# An antibody Fv against a Streptomyces carboxymuconolactone decarboxylase family protein

The surface covered by the starting antibody combined a short, charged helix, a proline-rich loop and a second helix bearing acidic and aliphatic side chains. It belonged to a carboxymuconolactone decarboxylase family protein from Streptomyces. All structures and binding outcomes here were model predictions, and experiments might show otherwise.

Target: MRLPYPRPEDHPEPLKEVPPLNLFRAFGNAPAYTGGLIDLGLVGLGKLVLTPRQRELLILDTATSTGSAYVTQAHVPFGQAVGITGEQASFIRQREPLPGPFLPEEAALLAVGRELLQSATCTGEAIQRAHLLCGARAVTETLILVGYYRLVCGFANALDVEPDGKSTHMLPYAS

Starting design: VH: EVQLVQSGAEVKKPGASVKVSCKASGYTFTDSVIHWVRQAPGQGLEWMGRINANNGGTNYAQKFQGRVTMTRDTSISTAYMELSRLRSDDTAVYYCARGWPKYWGQGTLVTVSS VL: QSVLTQPPSVSEAPRQRVTISCSGSSSDPGGYILHWYQQLPGKAPKLLIYYGDERAAGVSDRFSGSKSGTSASLAISGLQSEDEADYYCAAYEWLIRTAVFGGGTKLTVL

Here is the predicted structure of the unmutated complex.
Amino acid sequence: MRLPYPRPEDHPEPLKEVPPLNLFRAFGNAPAYTGGLIDLGLVGLGKLVLTPRQRELLILDTATSTGSAYVTQAHVPFGQAVGITGEQASFIRQREPLPGPFLPEEAALLAVGRELLQSATCTGEAIQRAHLLCGARAVTETLILVGYYRLVCGFANALDVEPDGKSTHMLPYAS
Amino acid sequence: EVQLVQSGAEVKKPGASVKVSCKASGYTFTDSVIHWVRQAPGQGLEWMGRINANNGGTNYAQKFQGRVTMTRDTSISTAYMELSRLRSDDTAVYYCARGWPKYWGQGTLVTVSS
Amino acid sequence: QSVLTQPPSVSEAPRQRVTISCSGSSSDPGGYILHWYQQLPGKAPKLLIYYGDERAAGVSDRFSGSKSGTSASLAISGLQSEDEADYYCAAYEWLIRTAVFGGGTKLTVL
């Protein structure tokens, strides 16, 4: 990593209550942000109308768009656990044009995410189609989730955050 | 230096309540999570719950749910643990602690006897 | 809720090495934040090892932790009479913000 991780004695309190993932440790160099960034990431673990599969599609597409090895490596197993097939993962990895091998609602949400990442906005057409198929809550959550993971991917890329070891097996979907 | 100073020993009858205080110094109190742990005589450590000193959010061990209440007063850097409907098997030393926890109070003996 | 199992007691001769095990009954070991504590008679617990294998500041390098699969171990080398204590593993279930202690292991140095 391009900065030192904080020493354990220097960890802010929110970091002490979560697994010491390298991303979270790196957030720990900015103690005022650490708790908020961790909590925002954890919102997706069971409080959204986006399904776990929809979240993982969006996360993997965002990570591929930004070239984040850290997020991609962490989320490939999560994607497998929610039924993302090898064909679907390859489509995302190769940056193929939508709709691809996805359900209409999945392709609509991915389109919103891709436009946001490419243009820092979305067309009215993309928003309206996703709204029609998935509802306003799902579209709103998509915009937030993609924005959050764009931040995380950029952060991880900028600092060359190292891949996590066995802690990547702590998936909420692996019940 | 970080210090957690607890209120003194208490003797209670079955059915009563007890409230133990834990005053913090040497750090910013609202930057902490306070854990409460008890130990009955000759027994092991038993985690009771935690409170976020900043927002007051609590999580309790299932065994104590409905009998324990954890609060704090940020103006005096003090956390509290209240245990109600006391039984003789609640006789224990009660600790507050923070930082994994790394820093422990001195303990408060609560004796419940008829 | 998780249960942590430790042997009730272990003993070993001075200058030897002892290992204290800790195993979970229902959780992936990667899903826990695991710590080890030493408790001397009449004293509050002392943090020895956090995150399963990282030694706390001021703790002798005779103490080490390891984790594998569903279990964790505390090792104490070069045993001294001052090491006679109770040893606890603790797990913090971070998703539900709850914790549990193991039953404790009494170490005797014979």
């Amino acid at each position: 990593m391009r900065l030192p991780y904080p020493r354990p004695e220097d960890h802010p309190e929110p970091l002490k209550e979560v697994p010491p993932l390298n991303l979270f440790r790196a957030f720990g160099n900015a103690p005022a942000y650490t708790g908020g960034l961790i909590d925002l990431g954890l919102v997706g673990l069971g409080k959204l109308v986006l399904t776990p599969r929809q979240r993982e599609l969006l996360i993997l597409d965002t990570a591929t768009s930004t070239g984040s090895a850290y997020v991609t490596q962490a989320h490939v197993p999560f994607g497998q656990a929610v039924g993302i097939t090898g064909e679907q993962a390859s489509f995302i990895r190769q940056r193929e044009p939508l709709p691809g091998p996805f359900l209409p609602e999945e392709a609509a949400l991915l389109a919103v995410g891709r436009e946001l990442l490419q243009s820092a906005t979305c067309t009215g057409e993309a928003i309206q189609r996703a709204h029609l198929l998935c509802g306003a809550r799902a579209v709103t959550e998509t915009l937030i989730l993609v924005g959050y993971y764009r931040l995380v991917c950029g952060f991880a890329n900028a600092l060359d955050v190292e891949p996590d070891g066995k802690s990547t097996h702590m998936l909420p979907y692996a019940s | 230096e970080v210090q957690l100073v607890q209120s003194g020993a208490e003797v209670k009858k079955p059915g009563a309540s007890v409230k133990v205080s834990c005053k913090a110094s040497g750090y910013t109190f609202t930057d902490s999570v306070i854990h409460w742990v008890r130990q009955a005589p000759g027994q092991g450590l038993e985690w009771m719950g935690r409170i976020n000193a900043n927002n007051g959010g609590t999580n309790y061990a299932q065994k104590f749910q409905g009998r324990v209440t954890m609060t704090r007063d940020t103006s005096i850097s003090t956390a509290y643990m209240e245990l109600s409907r006391l039984r003789s098997d609640d006789t224990a030393v009660y600790y507050c602690a923070r930082g994994w926890p790394k820093y422990w109070g001195q303990g408060t003996l609560v004796t419940v006897s008829s | 809720q998780s249960v942590l199992t430790q042997p009730p007691s272990v003993s070993e001769a001075p200058r030897q090495r002892v290992t204290i095990s800790c195993s979970g009954s229902s959780s992936d070991p990667g899903g826990y934040i695991l710590h080890w504590y030493q408790q001397l008679p009449g004293k509050a617990p002392k943090l020895l090892i956090y995150y399963g294998d990282e030694r706390a500041a001021g703790v002798s390098d005779r103490f080490s932790g390891s984790k594998s699969g569903t279990s964790a171990s505390l090792a104490i080398s070069g045993l001294q009479s001052e090491d006679e204590a109770d040893y606890y593993c603790a797990a913090y279930e971070w998703l539900i913000r709850t914790a549990v202690f193991g039953g404790g292991t009494k170490l005797t140095v014979l």

Residues were numbered sequentially along each chain, without an antibody numbering scheme. At the outset, heavy-chain Arg98, heavy-chain Arg50 and light-chain Arg97 formed salt bridges with target Glu13, Glu17 and Asp39, respectively. This design served as the first lead.

## 1. Heavy-chain V33A + light-chain G30E

Heavy-chain Val33 lay against target Glu17 and hydrogen-bonded through its backbone to Glu13, while light-chain Gly30 had no stable contact. Against the current lead, predicted binding was far weaker, and the pair was dropped. No reliable pose emerged. The earlier contacts did not explain so large a loss, since alanine retains the same backbone.

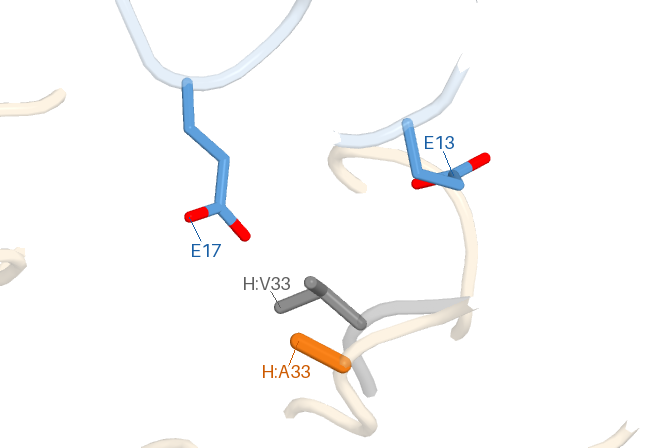
Heavy-chain V33A is shown with the old side chain in gray, the new one in orange, and target Glu13 and Glu17 in blue. These views use one predicted model apiece and draw its polar contacts as dashes; the text goes by what most predictions agree on, which may be fewer bonds.

## 2. Heavy-chain W100R + light-chain G31S + I33L

Heavy-chain Trp100 rested on target Pro8 and Lys16. Light-chain Gly31 grazed target Met170, and light-chain Ile33 covered target Val18 and Pro19. With these edits, the current lead was predicted to be outperformed, and all three were carried forward.

The pose shifted. Arg100 kept target Lys16, Leu33 additionally reached target Glu17, and Ser31 brushed target Pro172, while packing on target Pro8 was lost. Light-chain Tyr51 gained a hydrogen bond to the backbone of target Val18, and light-chain Trp94 reached target Leu171 and Pro172. The new seating probably helped, although no single edit could be credited.

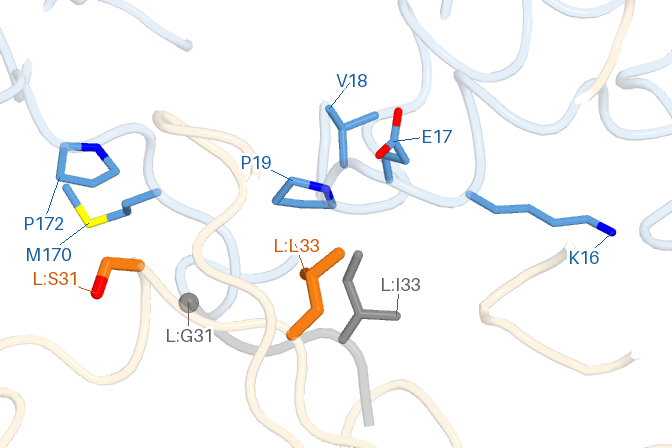
Light-chain I33L + G31S appear with target Lys16 to Pro19, Met170 and Pro172.

## 3. Light-chain Y92N + W94H

Light-chain Tyr92 hydrogen-bonded to target Glu17, and light-chain Trp94 spanned target Val18, Pro19, Leu42, Leu171 and Pro172. The prediction was that this variant bound far worse, and it was discarded. It could not be placed with confidence. The smaller, more polar replacements plausibly left the hydrophobic patch poorly covered and the glutamate out of reach.

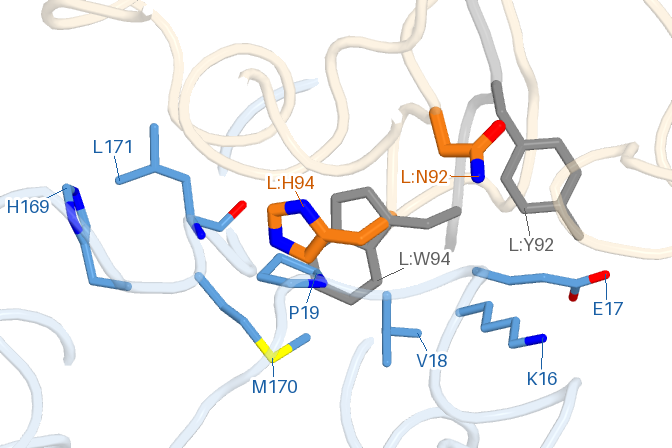
Light-chain Y92N + W94H appear with target Lys16 to Pro19 and His169 to Leu171.

## 4. Heavy-chain D31T + light-chain L33G

Heavy-chain Asp31 skimmed target Glu13 and Pro14, whereas light-chain Leu33 sat against target Glu17, Val18 and Pro19. The binder bearing these edits was expected to hold the target far less well than the current lead, which was retained. Its pose was uncertain. Removing the leucine side chain may have opened a cavity.

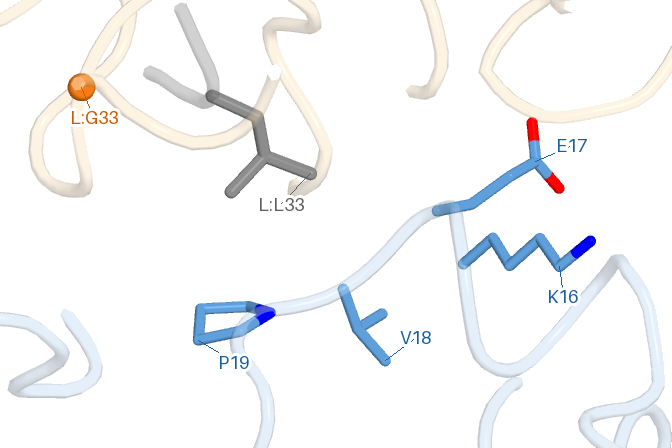
Light-chain L33G is overlaid on the earlier pose beside target Lys16 to Pro19.

## 5. Heavy-chain G99D + light-chain Y51F

Heavy-chain Gly99 made a backbone hydrogen bond to target Glu13. Light-chain Tyr51 bonded to the backbone of target Val18 and leaned on Pro20. In the model, the variant looked like a worse binder than the current lead and was set aside.

Asp99 kept the backbone bond and formed a salt bridge with target Lys16, but brought negative charge near target Glu13. Phe51 kept the packing but lacked the bonding hydroxyl. These costs apparently outweighed both the salt bridge and a new hydrogen bond from heavy-chain His35 to target Glu17.

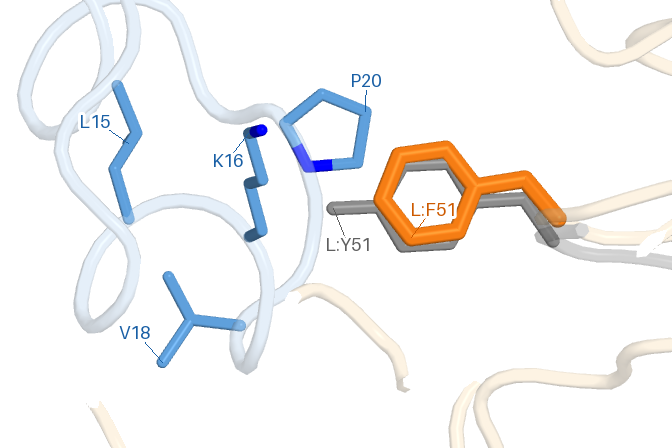
Light-chain Y51F appears with target Leu15, Lys16, Val18 and Pro20.

## 6. Light-chain Y92S + R97F

Light-chain Tyr92 and Arg97 engaged target Glu17 and Asp39, by a hydrogen bond and a salt bridge respectively. Placed in the current lead, the edits shifted predicted binding sharply for the worse and were not kept. No dependable pose resulted, perhaps because two carboxylates each lost a partner.

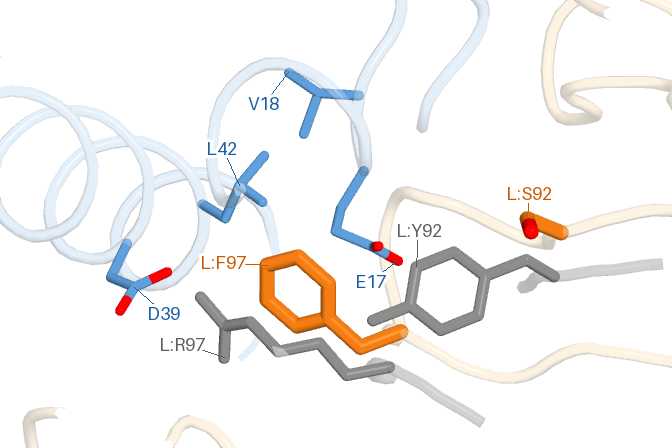
Light-chain Y92S + R97F appear with target Glu17, Val18, Asp39 and Leu42.

## 7. Heavy-chain R100K + light-chain L95F

Heavy-chain Arg100 lay along target Lys16, and light-chain Leu95 met target Leu45 and Pro172. Computed binding was far weaker than for the current lead, which stood. The binding geometry was unresolved. Lysine preserves charge but lacks arginine's reach, and phenylalanine may have crowded the leucine's site; either could have been responsible.

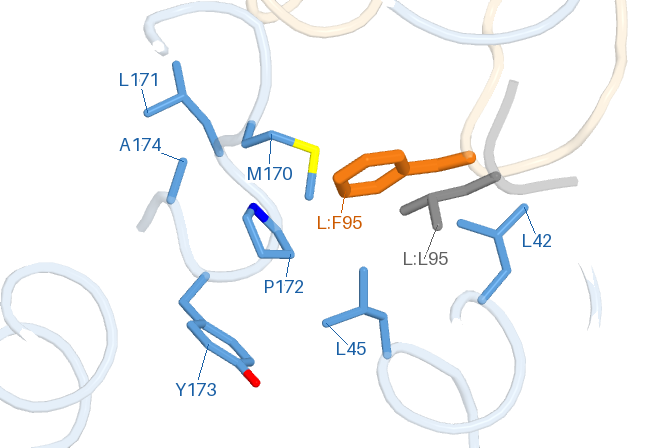
Light-chain L95F appears with target Leu42, Leu45 and Met170 to Ala174.

## 8. Heavy-chain S32Y + light-chain Y51W

Heavy-chain Ser32 only grazed target Glu13, while light-chain Tyr51 held target Val18 and Pro20. After these edits, the current lead remained by far the better predicted binder. The variant had no trustworthy pose. Both replacements added bulk and tryptophan lacks the hydroxyl, suggesting crowding, a lost hydrogen bond or both.

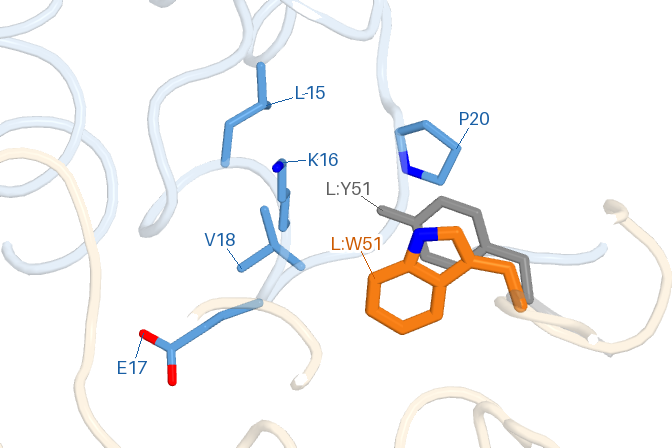
Light-chain Y51W is overlaid on the earlier pose beside target Leu15 to Val18 and Pro20.

## 9. Heavy-chain R50M + light-chain Y51F

Heavy-chain Arg50 paired with target Glu17, and light-chain Tyr51 bonded to the backbone of target Val18. The variant was predicted to bind far worse and was dropped. No convincing complex emerged. Methionine and phenylalanine offer similar bulk without the polar groups, so lost polar pairing was a likely cause.

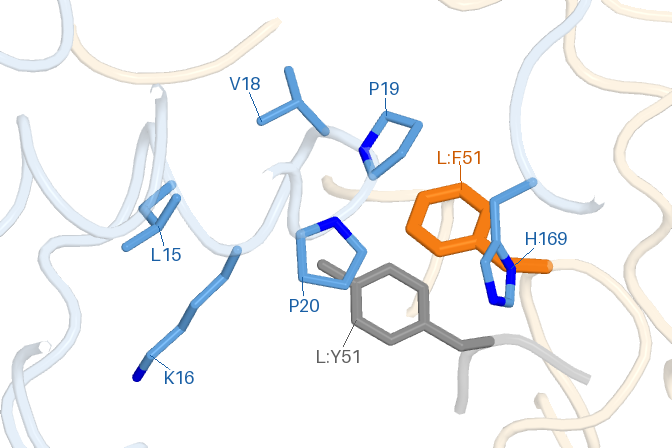
Light-chain Y51F appears with target residues including Val18, Pro19 and Pro20.

## 10. Light-chain W94A + L95Y

Light-chain Trp94 covered the patch around target Val18, Pro19 and Leu42, and light-chain Leu95 adjoined target Leu45 and Pro172. The edited binder was modelled to hold the target far less well than the current lead, which stayed. Its placement was unreliable. Alanine presumably uncovered the patch, and tyrosine may have fitted poorly beside it.

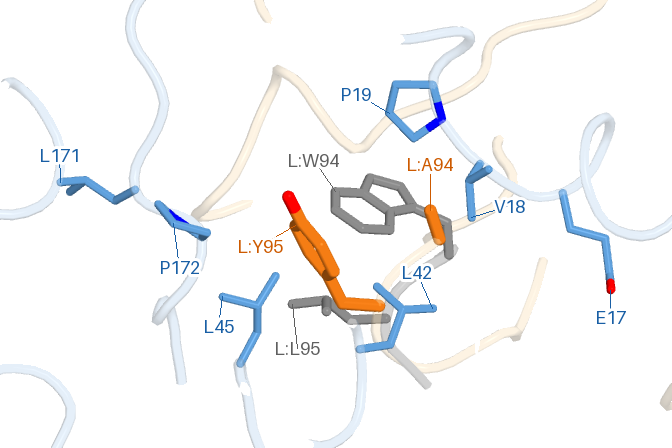
Light-chain W94A + L95Y appear with target residues including Val18, Pro19, Leu42 and Leu45.

## 11. Heavy-chain G99T + light-chain L95I

Heavy-chain Gly99 offered target Glu13 only a backbone hydrogen bond, and light-chain Leu95 touched target Leu45 and Pro172. This variant looked like a better binder in the model and became the current lead.

Thr99 hydrogen-bonded to target Glu13 and nestled against both it and Lys16, while Ile95 kept the leucine's partners. Heavy-chain His35 gained a bond to target Glu17, although heavy-chain Val33 lost its bond to target Glu13 and light-chain Trp94 left target Pro172. Threonine plausibly added contact without aspartate's repulsion, but its effect was not isolated.

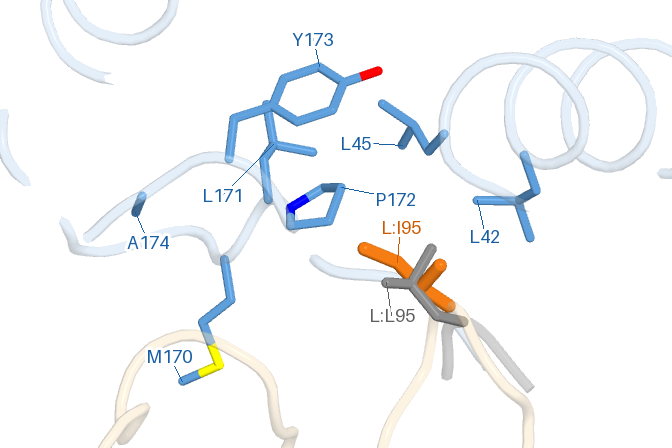
Light-chain L95I appears with target Leu42, Leu45 and Met170 to Ala174.

## 12. Heavy-chain S32H + light-chain W94G + R97Y

Heavy-chain Ser32 brushed target Glu13. Light-chain Trp94 covered the hydrophobic patch, now including target Met170, and light-chain Arg97 paired with target Asp39. Introduced into the current lead, the edits greatly weakened predicted binding and were discarded. No pose was credible, probably reflecting the combined loss of the indole ring and the salt bridge.

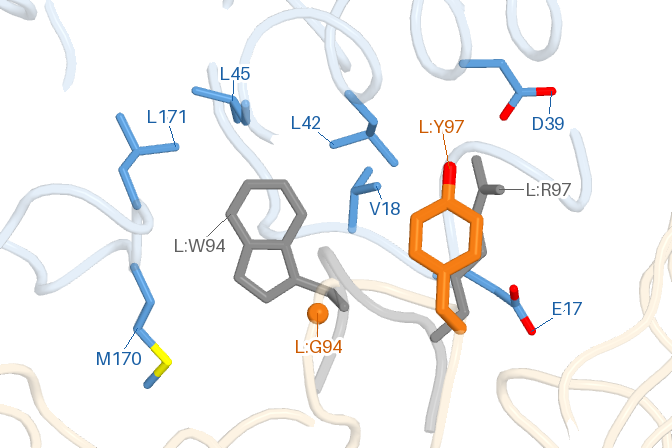
Light-chain W94G + R97Y are overlaid on the earlier pose near target Val18, Asp39, Leu42 and Met170.

## 13. Heavy-chain S32G + V33A

Heavy-chain Ser32 lay at the fringe of target Glu13, and heavy-chain Val33 pressed on target Glu17. Predicted binding was stronger than for the current lead, and both edits were adopted.

Gly32 and Ala33 touched those glutamates only lightly, but heavy-chain Asp31 now settled against target Glu13. Smaller residues may have let the loop seat better. V33A had also appeared in design 1, so its effect could not be judged apart from its companion edit and background.

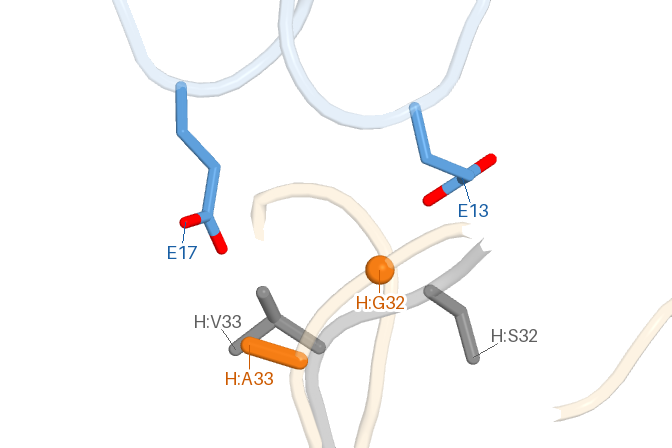
Heavy-chain S32G + V33A appear with target Glu13 and Glu17.

## 14. Heavy-chain R100W + light-chain S31G

Heavy-chain Arg100 by now both lay against target Lys16 and hydrogen-bonded to its backbone, while light-chain Ser31 grazed target Tyr173. With both starting residues restored, the current lead was predicted to be the better binder and was kept.

The pose moved. Trp100 still contacted target Lys16 but made no hydrogen bond, and Gly31 skimmed target Met170. The missing bond was a plausible cause, though the two reversions were not separated.

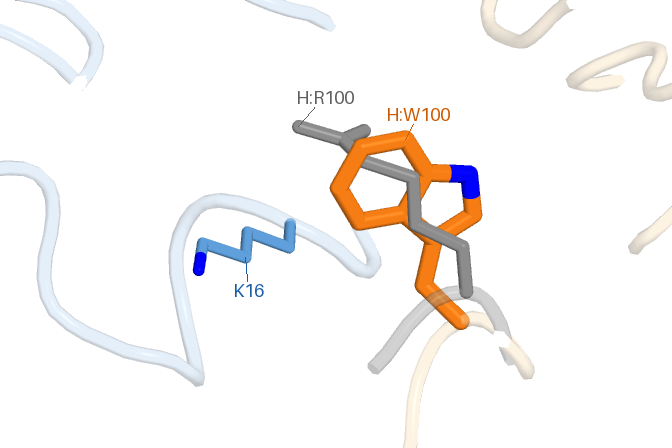
Heavy-chain R100W appears with target Lys16.

## 15. Light-chain P29L + G30E + Y32K

Light-chain Pro29 brushed target Tyr173, to which light-chain Gly30 made a backbone hydrogen bond; light-chain Tyr32 had no persistent contact. The variant was predicted to bind about as well as the current lead and was not adopted. Leu29 and Lys32 found no stable partners, and Glu30 merely grazed target His169. This edge of the interface seemed to contribute little.

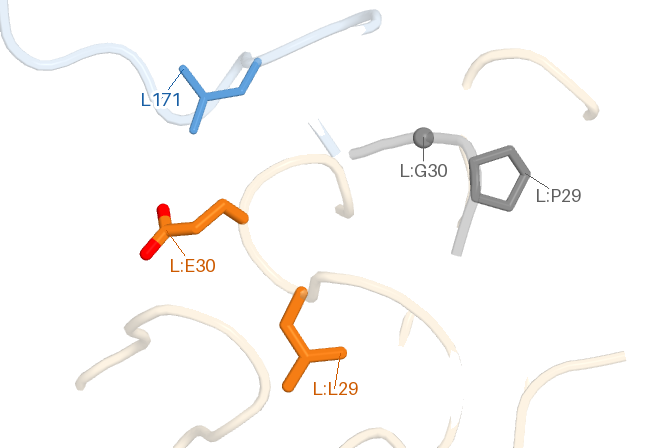
Light-chain P29L + G30E appear with target Leu171, the old binder overlaid on the new pose.

## The final design and the target's preferences

Design 13 was best overall, with far better predicted binding than the start and a confidently modelled interface. It carried heavy-chain S32G + V33A + G99T + W100R and light-chain G31S + I33L + L95I.

Final design: VH: EVQLVQSGAEVKKPGASVKVSCKASGYTFTDGAIHWVRQAPGQGLEWMGRINANNGGTNYAQKFQGRVTMTRDTSISTAYMELSRLRSDDTAVYYCARTRPKYWGQGTLVTVSS VL: QSVLTQPPSVSEAPRQRVTISCSGSSSDPGSYLLHWYQQLPGKAPKLLIYYGDERAAGVSDRFSGSKSGTSASLAISGLQSEDEADYYCAAYEWIIRTAVFGGGTKLTVL

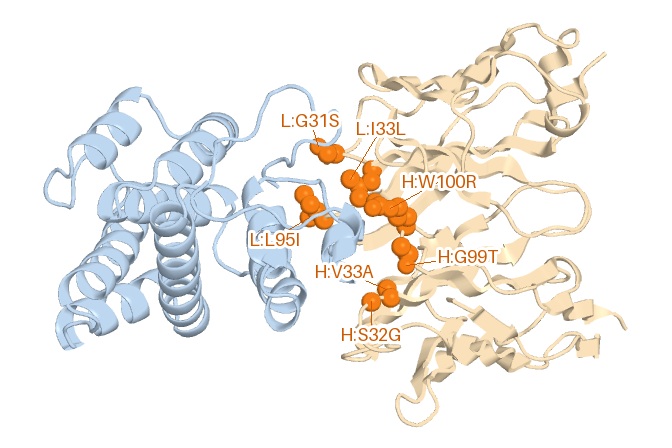
The final complex is shown with the target in pale blue, the binder in pale orange and the side chains changed from the start as orange spheres.

Because edits always came in groups, preferences at single positions remained inferences. The predictions favored polar partners for the target's acids: heavy-chain Arg50, heavy-chain His35 and light-chain Tyr92 for Glu17, neutral heavy-chain Thr99 for Glu13, and light-chain Arg97 for Asp39. They also favored side chains able to bond to the target backbone, namely heavy-chain Arg100 at Lys16 and light-chain Tyr51 at Val18.

The nonpolar surface was best served by the large ring of light-chain Trp94 over target Val18, Pro19, Phe24 and Leu42, accompanied by aliphatic light-chain Leu33 and Ile95. Small residues suited heavy-chain positions 32 and 33 when introduced together. The predictions disfavored designs that shrank the hydrophobic anchors, removed the polar partners, placed an acid at heavy-chain position 99, or put aromatic rings at heavy-chain position 32 or light-chain position 95.